Antibody Fv variants against a Sinorhizobium helix-turn-helix protein

The antibody covered a patch of a Sinorhizobium helix-turn-helix domain-containing protein centered on the end of one helix, a short turn and the start of the next helix. Charged and hydrophobic side chains lay close together there, with a loop from later in the chain alongside.

Target sequence: MRRSQADKDVDATVGTNIRRFREISGISQKKLGDAIGVTFQQVQKYESGKDRISASKLVETARALGCDLNSLFAGIEIGDVTLAFPDHSTAALKLAANFDRIASSEQRAAIVLLVAALATPKNKPQLGIGPFRHWQFRDELSRSAA

Starting Fv: VH: QVQLQESGPGLVKPSETLSLTCTVSGFDIDDVFIHWVRQAPGKGLEWLGVITDLRDTYYNTPFTSRLTISVDTSKNQFSLKLSSVTAADTAVYYCARNVIRNNWHWGQGTLVTVSS VL: EIVLTQSPDFQSVTPKEKVTITCRASQSVSLFLHWYQQKPDQSPKLLIKHVSELVSGIPSRFSGSGSGTDFTLTINSLEAEDAATYYCQQRFFKPPTFGQGTKLEIK

Predicted structure:
């Protein structure tokens, strides 16, 4: 079954992104192939868009390259939207993951309000007084009240 | 043990071609990216180009007409040639190997002076 | 080409104090921002890769943060041996580029 030209264009863009992030990471095609369980010839076919890459292999590729999965779709248009590279800090990603593990909706809402109140438009991000520093400050106030 | 060692002429006359080698050991030469970076005396670092595992070369824009990066696998050597040099090309030249997850191993560098 | 602007260009610092060096990119480089230390007559030494990943063997007093366009290298308690020039580097776009450098001296 032939791929449509639209399918070929998407596969070529994904392949270009794989090569881009592989080269950014300084990883040879052979080392990437070893990491995801395919030959380097198969990696070459993925990068050129000659073969489709399965979703499972694409996830393995993102893990091996240390990039976000969305990065491998960068430049693909969906209607009026072009997918872009994420640029959240490592600390922000960790905070987001832990936030989802907070069972109380009231506690989640309080954290959202606190972060919003502390945030600045983007000048001088609060690197030295991030959310974990504010929790430490709150703990000290609680101990003082005892 | 991974080693990279730059070598070159030390002194080059203006308008001539600067030729450098990076002799490597301790890794598979066919499975590596090699970068070239230079640093003029008292100045910052300037990326020149790279040769990939696929032997594609990418050059920094100001150097595309003057720079050639190559490899001789039989000698475990990567080479840099920069033509039509001027005093502005006086620098310490480094080769560097990409290691997994963007760690670079750098050579010690070699000073090249362009002077009459 | 992506311009990386470091601040400050030079700083004279007392031992044990906290030092902060910033690096601003002309457009987003995502998390592909690295920090190097270079001492006189030595090759650059990688300290931190991918914004915040401390390289093996680098003291824990070094840390990095930021994303996108704004990045920070922090030395929490400066040691005399930390006197050096520090460079940020991006590798997200070709060509890879370096900041102009920040020289730290000990008072």
């Amino acid at each position: 079954m032939r791929r449509s030209q639209a399918d070929k264009d998407v596969d070529a863009t994904v392949g270009t992104n794989i090569r881009r992030f592989r080269e950014i990471s300084g990883i040879s095609q052979k080392k990437l192939g070893d990491a995801i369980g395919v030959t380097f010839q198969q990696v070459q076919k993925y990068e050129s868009g000659k073969d489709r890459i399965s979703a499972s292999k694409l996830v393995e590729t993102a893990r091996a390259l240390g990039c976000d999965l969305n990065s491998l779709f960068a430049g693909i248009e969906i209607g009026d939207v072009t997918l872009a590279f994420p640029d959240h800090s490592t600390a922000a990603l960790k905070l987001a993951a832990n936030f989802d593990r907070i069972a109380s909706s009231e506690q989640r809402a309080a954290i959202v309000l606190l972060v919003a109140a502390l945030a600045t438009p983007k000048n001088k991000p609060q690197l030295g007084i991030g959310p974990f520093r504010h929790w430490q400050f709150r703990d000290e106030l609680s101990r003082s009240a005892a | 043990q991974v080693q990279l060692q730059e070598s070159g002429p030390g002194l080059v006359k203006p308008s001539e071609t600067l030729s450098l080698t990076c002799t490597v050991s301790g890794f598979d030469i066919d499975d590596v990216f090699i970068h070239w970076v230079r640093q003029a005396p008292g100045k910052g670092l300037e990326w020149l180009g790279v040769i990939t595992d696929l032997r594609d070369t990418y050059y920094n824009t100001p150097f595309t007409s003057r720079l050639t990066i190559s490899v001789d696998t039989s000698k475990n050597q990567f080479s840099l040639k920069l033509s039509s040099v001027t005093a502005a090309d006086t620098a310490v030249y480094y080769c560097a190997r990409n290691v997994i997850r963007n760690n670079w191993h750098w050579g010690q560098g070699t000073l090249v002076t362009v002077s009459s | 080409e992506i311009v990386l602007t470091q601040s400050p260009d030079f700083q004279s610092v007392t031992p044990k104090e906290k030092v902060t060096i910033t690096c601003r990119a002309s457009q987003s480089v995502s998390l592909f921002l690295h920090w190097y230390q270079q001492k006189p007559d030595q090759s650059p030494k990688l300290l931190i890769k991918h914004v915040s990943e401390l390289v093996s063997g680098i003291p824990s007093r070094f840390s990095g943060s930021g994303s996108g366009t704004d990045f920070t290298l922090t030395i929490n308690s400066l040691e005399a041996e930390d006197a050096a020039t520090y460079y940020c580097q991006q590798r997200f776009f070709k060509p890879p580029t370096f900041g102009q450098g920040t020289k730290l001296e000990i008072k």

HC and LC mark the antibody's heavy and light chains, each numbered sequentially instead of by an antibody scheme. All structures and outcomes here came from a structural model and remain plausible but untested predictions.

At the start, HC D31, D53 and D56 formed salt bridges with target K31, R22 and R19, respectively, and LC K94 paired with target E23. HC F33 lay against target E23 and G26, LC F32 against target F21 and I24, and LC F92 against target R20, F21 and F85. Each candidate was built from and compared with the baseline, the best design up to that point.

1. HC F33V, in CDR-H1, gave a large predicted loss and was dropped. The phenylalanine had rested on target E23 and G26, where the helix entered the turn, and with valine the complex could not be modelled reliably. Glycine leaves its backbone open to a flat ring, and a short, branched side chain probably could not cover that surface.

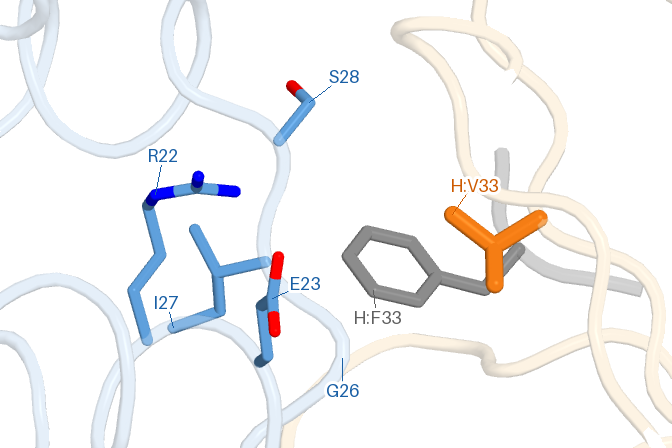
HC F33V laid onto the earlier pose near target E23, G26 and I27, with the old side chain gray, the new one orange and target residues blue. These views use one predicted model apiece and draw its polar contacts as dashes; the discussion ignores those that don't recur across predictions.

2. LC L31K/F93Y produced a predicted gain and became the baseline. LC position 31, in CDR-L1, had no persistent contact before or after. In CDR-L3, F93 had grazed target R20, whereas the tyrosine found no regular partner. The pose shifted, but the contacts did not explain the gain, and neither mutation could be credited alone.

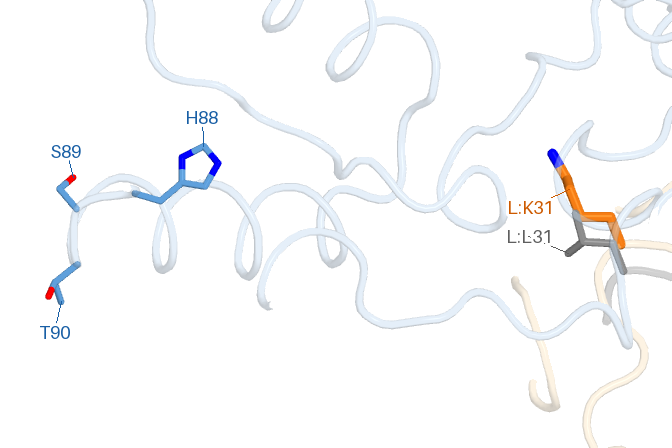
LC L31K with target H88, S89 and T90.

3. A large predicted loss followed HC Y58D, in CDR-H2, and the baseline stood. The tyrosine had hydrogen-bonded to target E23, while the variant had no dependable pose. Aspartate removed the donor hydroxyl and put a negative charge near a glutamate, a likely source of repulsion.

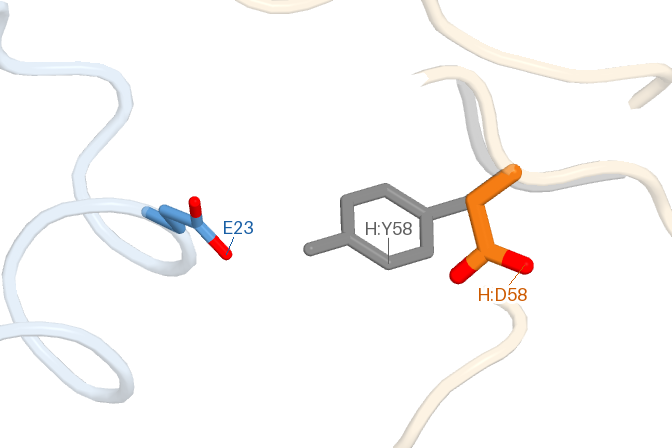
HC Y58D laid onto the earlier pose beside target E23.

4. LC F32Y, in CDR-L1, was carried forward with a predicted gain. The ring stayed against target F21 and I24, so the hydrophobic contact survived the added hydroxyl. Next door, LC K31 acquired a hydrogen bond to the backbone of target G66, suggesting that the benefit lay in how the loop settled.

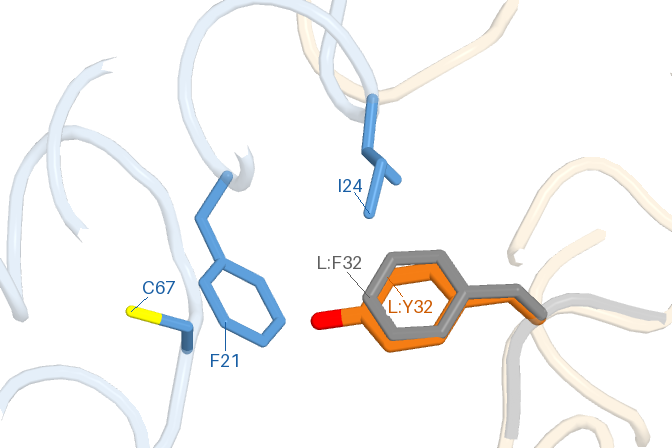
LC F32Y with target F21, I24 and C67, the old binder laid onto the new pose.

5. With LC R91I, in CDR-L3, came a predicted gain, and the mutation was kept. Arginine had only brushed target I24, whereas isoleucine packed against it, and HC F33 extended its contact to target I27. A nonpolar side chain probably suited this hydrophobic spot better than a long, charged one.

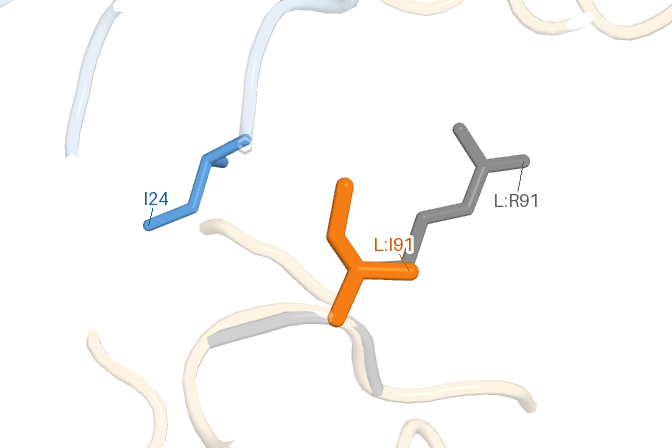
LC R91I beside target I24, the old binder laid onto the new pose.

6. HC N98T, in CDR-H3, brought a predicted loss and was set aside. Asparagine had hydrogen-bonded to the backbone of target I24, but threonine only skimmed target G26 in a shifted pose. Helix ends expose backbone carbonyls, and the shorter side chain may have been unable to reach them.

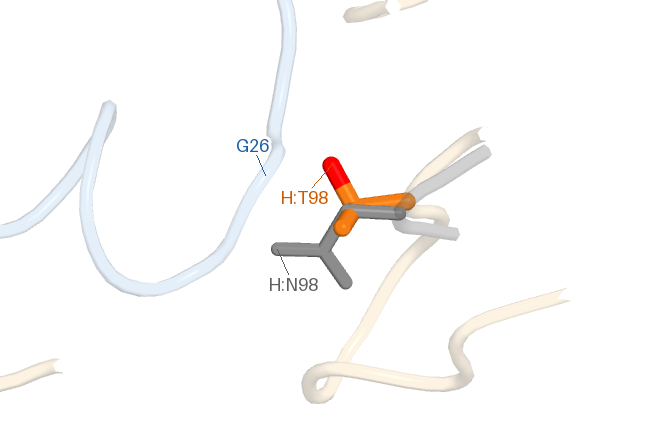
HC N98T near target G26, the old binder laid onto the new pose.

7. HC R101F, in CDR-H3, left the prediction essentially unchanged and was not adopted. Arginine's hydrogen bonds to the backbone of target R63 and A64 gave way to ring packing on target S25, I27 and L65. The main-chain hydrogen bond with target S25 remained. The new packing apparently made up for the lost polar contacts.

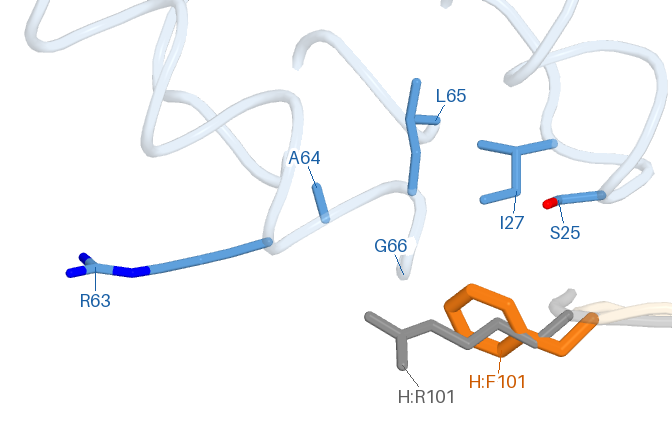
HC R101F among target S25, I27, R63, A64 and L65.

8. The candidate HC N98D/LC F92R showed a large predicted loss and was discarded. HC N98 had bonded to the backbone of target I24, while LC F92, in CDR-L3, had packed on target F21 and F85 and bonded through its own backbone to target R20. No reliable pose emerged for the variant. Aspartate lacks asparagine's donor group and arginine is a poor substitute in an aromatic cluster, so either or both could have been responsible.

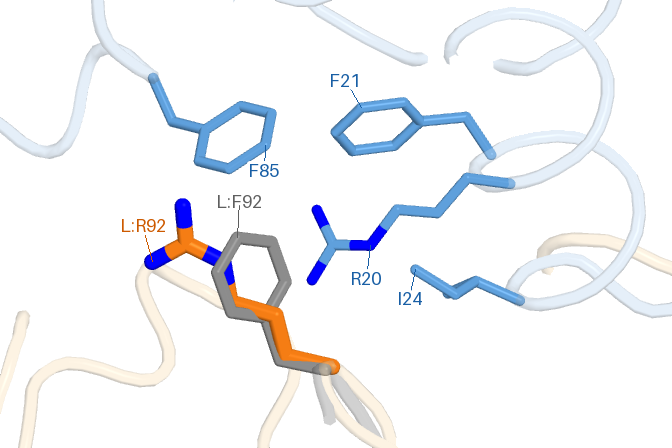
LC F92R laid onto the earlier pose with target R20, F21, I24 and F85.

9. HC F33T resulted in a large predicted loss, leaving the baseline in place. The ring had covered target E23, G26 and I27, but threonine held no lasting contact, and HC N102 lost its main-chain hydrogen bond with target S25. Since nonpolar valine had also fared badly, the missing size and flat shape seemed to matter more than polarity.

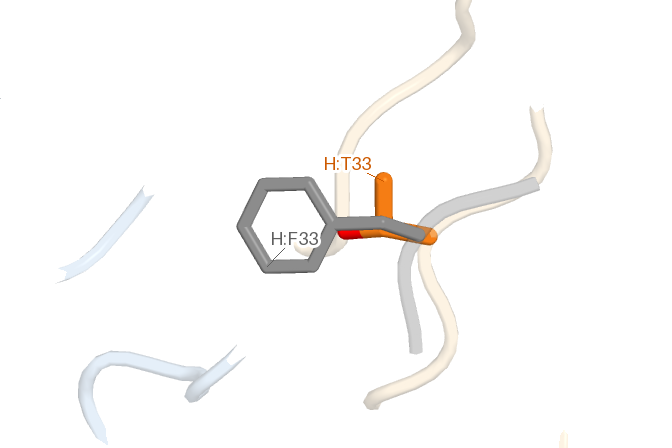
HC F33T, the old binder laid onto the new pose, with no target residue close enough to draw.

10. LC I91L gave neither a predicted gain nor a loss, so isoleucine stayed. Leucine made only glancing contact with target I24, the pose moved, and HC R97 came near the like-charged target K31. Close packing on target I24 thus seemed dispensable, and the gain in candidate 5 may have owed much to removing arginine.

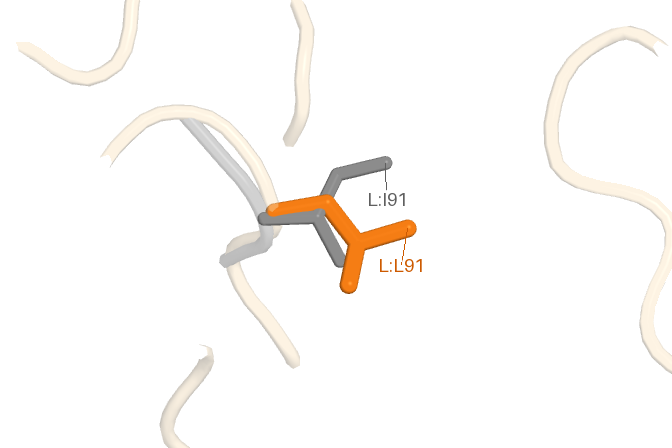
LC I91L, the old binder laid onto the new pose, with no target residue within drawing range.

11. For HC L54Y/R101I the outcome was a predicted loss, and neither mutation was kept. In CDR-H2, leucine's packing on target Q29 dwindled to a light touch with tyrosine. HC I101 retained the main-chain bond with target S25 but lost the bonds to target R63 and A64, without the packing that phenylalanine had supplied. HC F33 also lost target I27, and HC N102 its bond with target S25, although HC D56 was no longer near the like-charged target E23. Each mutation's share could not be separated.

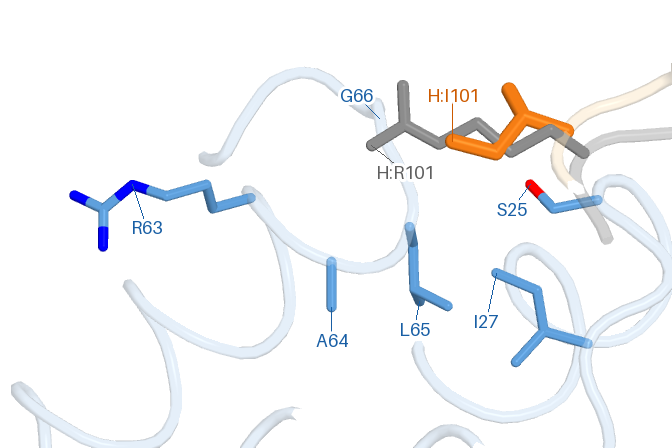
HC R101I among target S25, I27, R63, A64 and L65.

12. HC I100D, in CDR-H3, yielded a predicted gain and entered the baseline. Isoleucine had packed on target K31, whereas aspartate merely brushed target S25. Elsewhere, HC Y58 gained a hydrogen bond and packing with target E23. At target S25, HC R101 exchanged its main-chain bond for packing, and HC N102 lost its packing. A negative charge may have suited the neighborhood of target K31, but it formed no salt bridge, so the benefit may have been indirect.

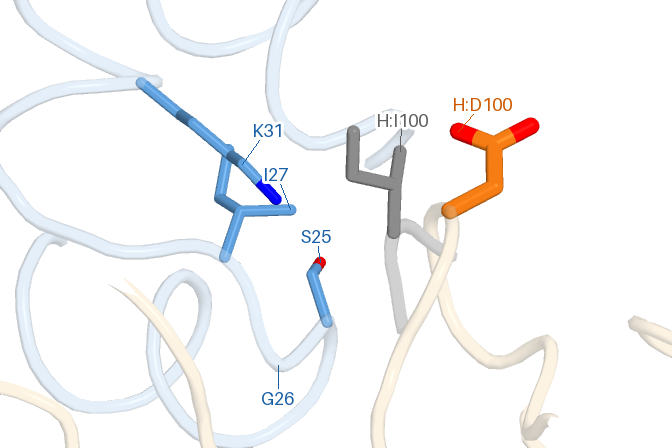
HC I100D with target S25, G26, I27 and K31.

13. The prediction held level with LC S28G, in CDR-L1, and serine was retained. Serine had hydrogen-bonded to and packed on target D87, and glycine bonded to the same loop residue backbone to backbone. As the pose shifted, HC N102 gained a bond to the backbone of target I24 and HC D31 stopped packing on target K31. These exchanges appeared to cancel.

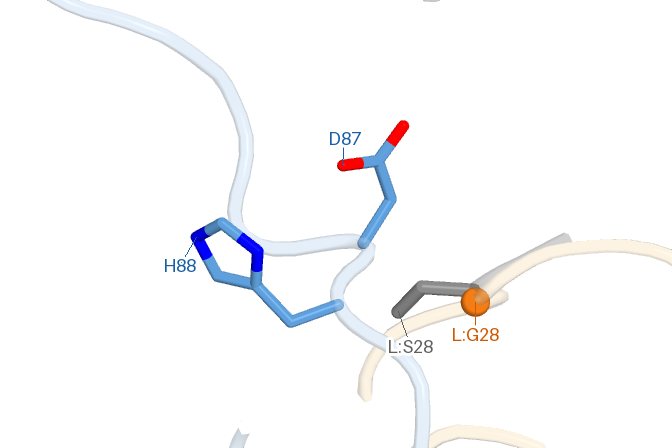
LC S28G beside target D87 and H88, the old binder laid onto the new pose.

14. HC N102Q/LC F92S led to a large predicted loss and was rejected. In CDR-H3, glutamine lost the main-chain bond with target S25. LC S92 gave up the bond to target R20 and the packing on target F21 and F85, only grazing target I24. The pose moved, and LC Y32 came off target F21. Losing the ring was a plausible cause, as in candidate 8, but LC F92 was never changed alone.

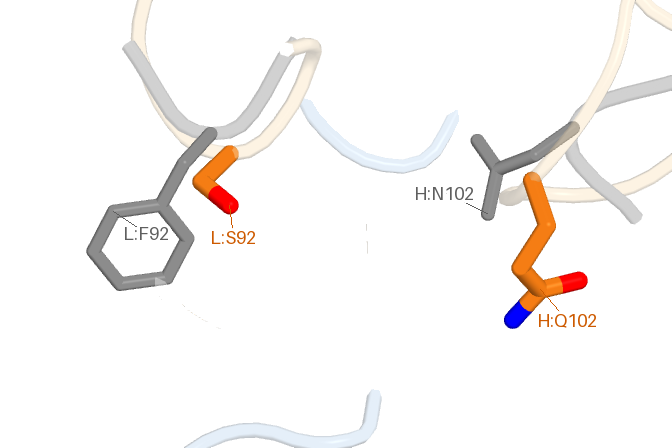
HC N102Q/LC F92S, the old binder laid onto the new pose, with no target residue near enough to show.

The best design of the series was candidate 12, carrying HC I100D and LC L31K/F32Y/R91I/F93Y. It showed a large predicted gain over the start, and its interface was modelled with confidence.

Final Fv: VH: QVQLQESGPGLVKPSETLSLTCTVSGFDIDDVFIHWVRQAPGKGLEWLGVITDLRDTYYNTPFTSRLTISVDTSKNQFSLKLSSVTAADTAVYYCARNVDRNNWHWGQGTLVTVSS VL: EIVLTQSPDFQSVTPKEKVTITCRASQSVSKYLHWYQQKPDQSPKLLIKHVSELVSGIPSRFSGSGSGTDFTLTINSLEAEDAATYYCQQIFYKPPTFGQGTKLEIK

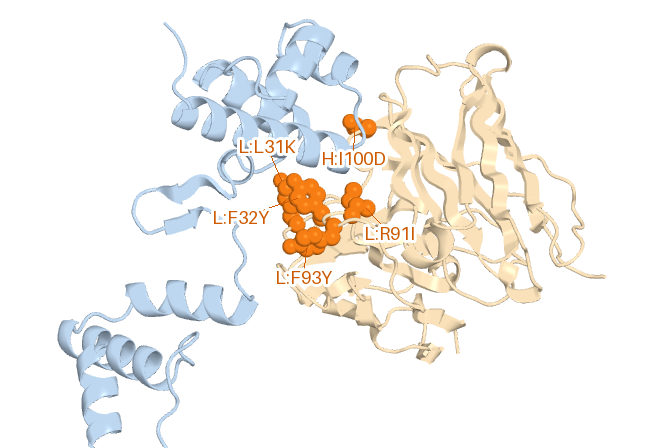
The whole final complex, with the target pale blue, the binder pale orange and side chains that differ from the start as orange spheres.

Against this target, the predictions favored aromatic cover of the helix end and turn. The clearest case was phenylalanine at HC 33, over target E23, G26 and I27. On the hydrophobic patch of target F21, I24 and F85, they favored tyrosine at LC 32, isoleucine or leucine at LC 91 and, judging only from paired mutations, phenylalanine at LC 92.

Around that core they favored hydrogen-bond donors: HC Y58 for target E23, and HC N98 for the backbone at the helix end. Aspartate was preferred to isoleucine at HC 100, while HC 101 accepted arginine or phenylalanine and LC 28 serine or glycine. The final salt bridges, from HC D53, HC D56 and LC K94 to target R22, R19 and E23, matched the surface charges but were never tested by mutation.

The predictions argued against small branched residues at HC 33, an acid at HC 58 facing target E23, threonine at HC 98 and arginine at LC 91 beside target I24.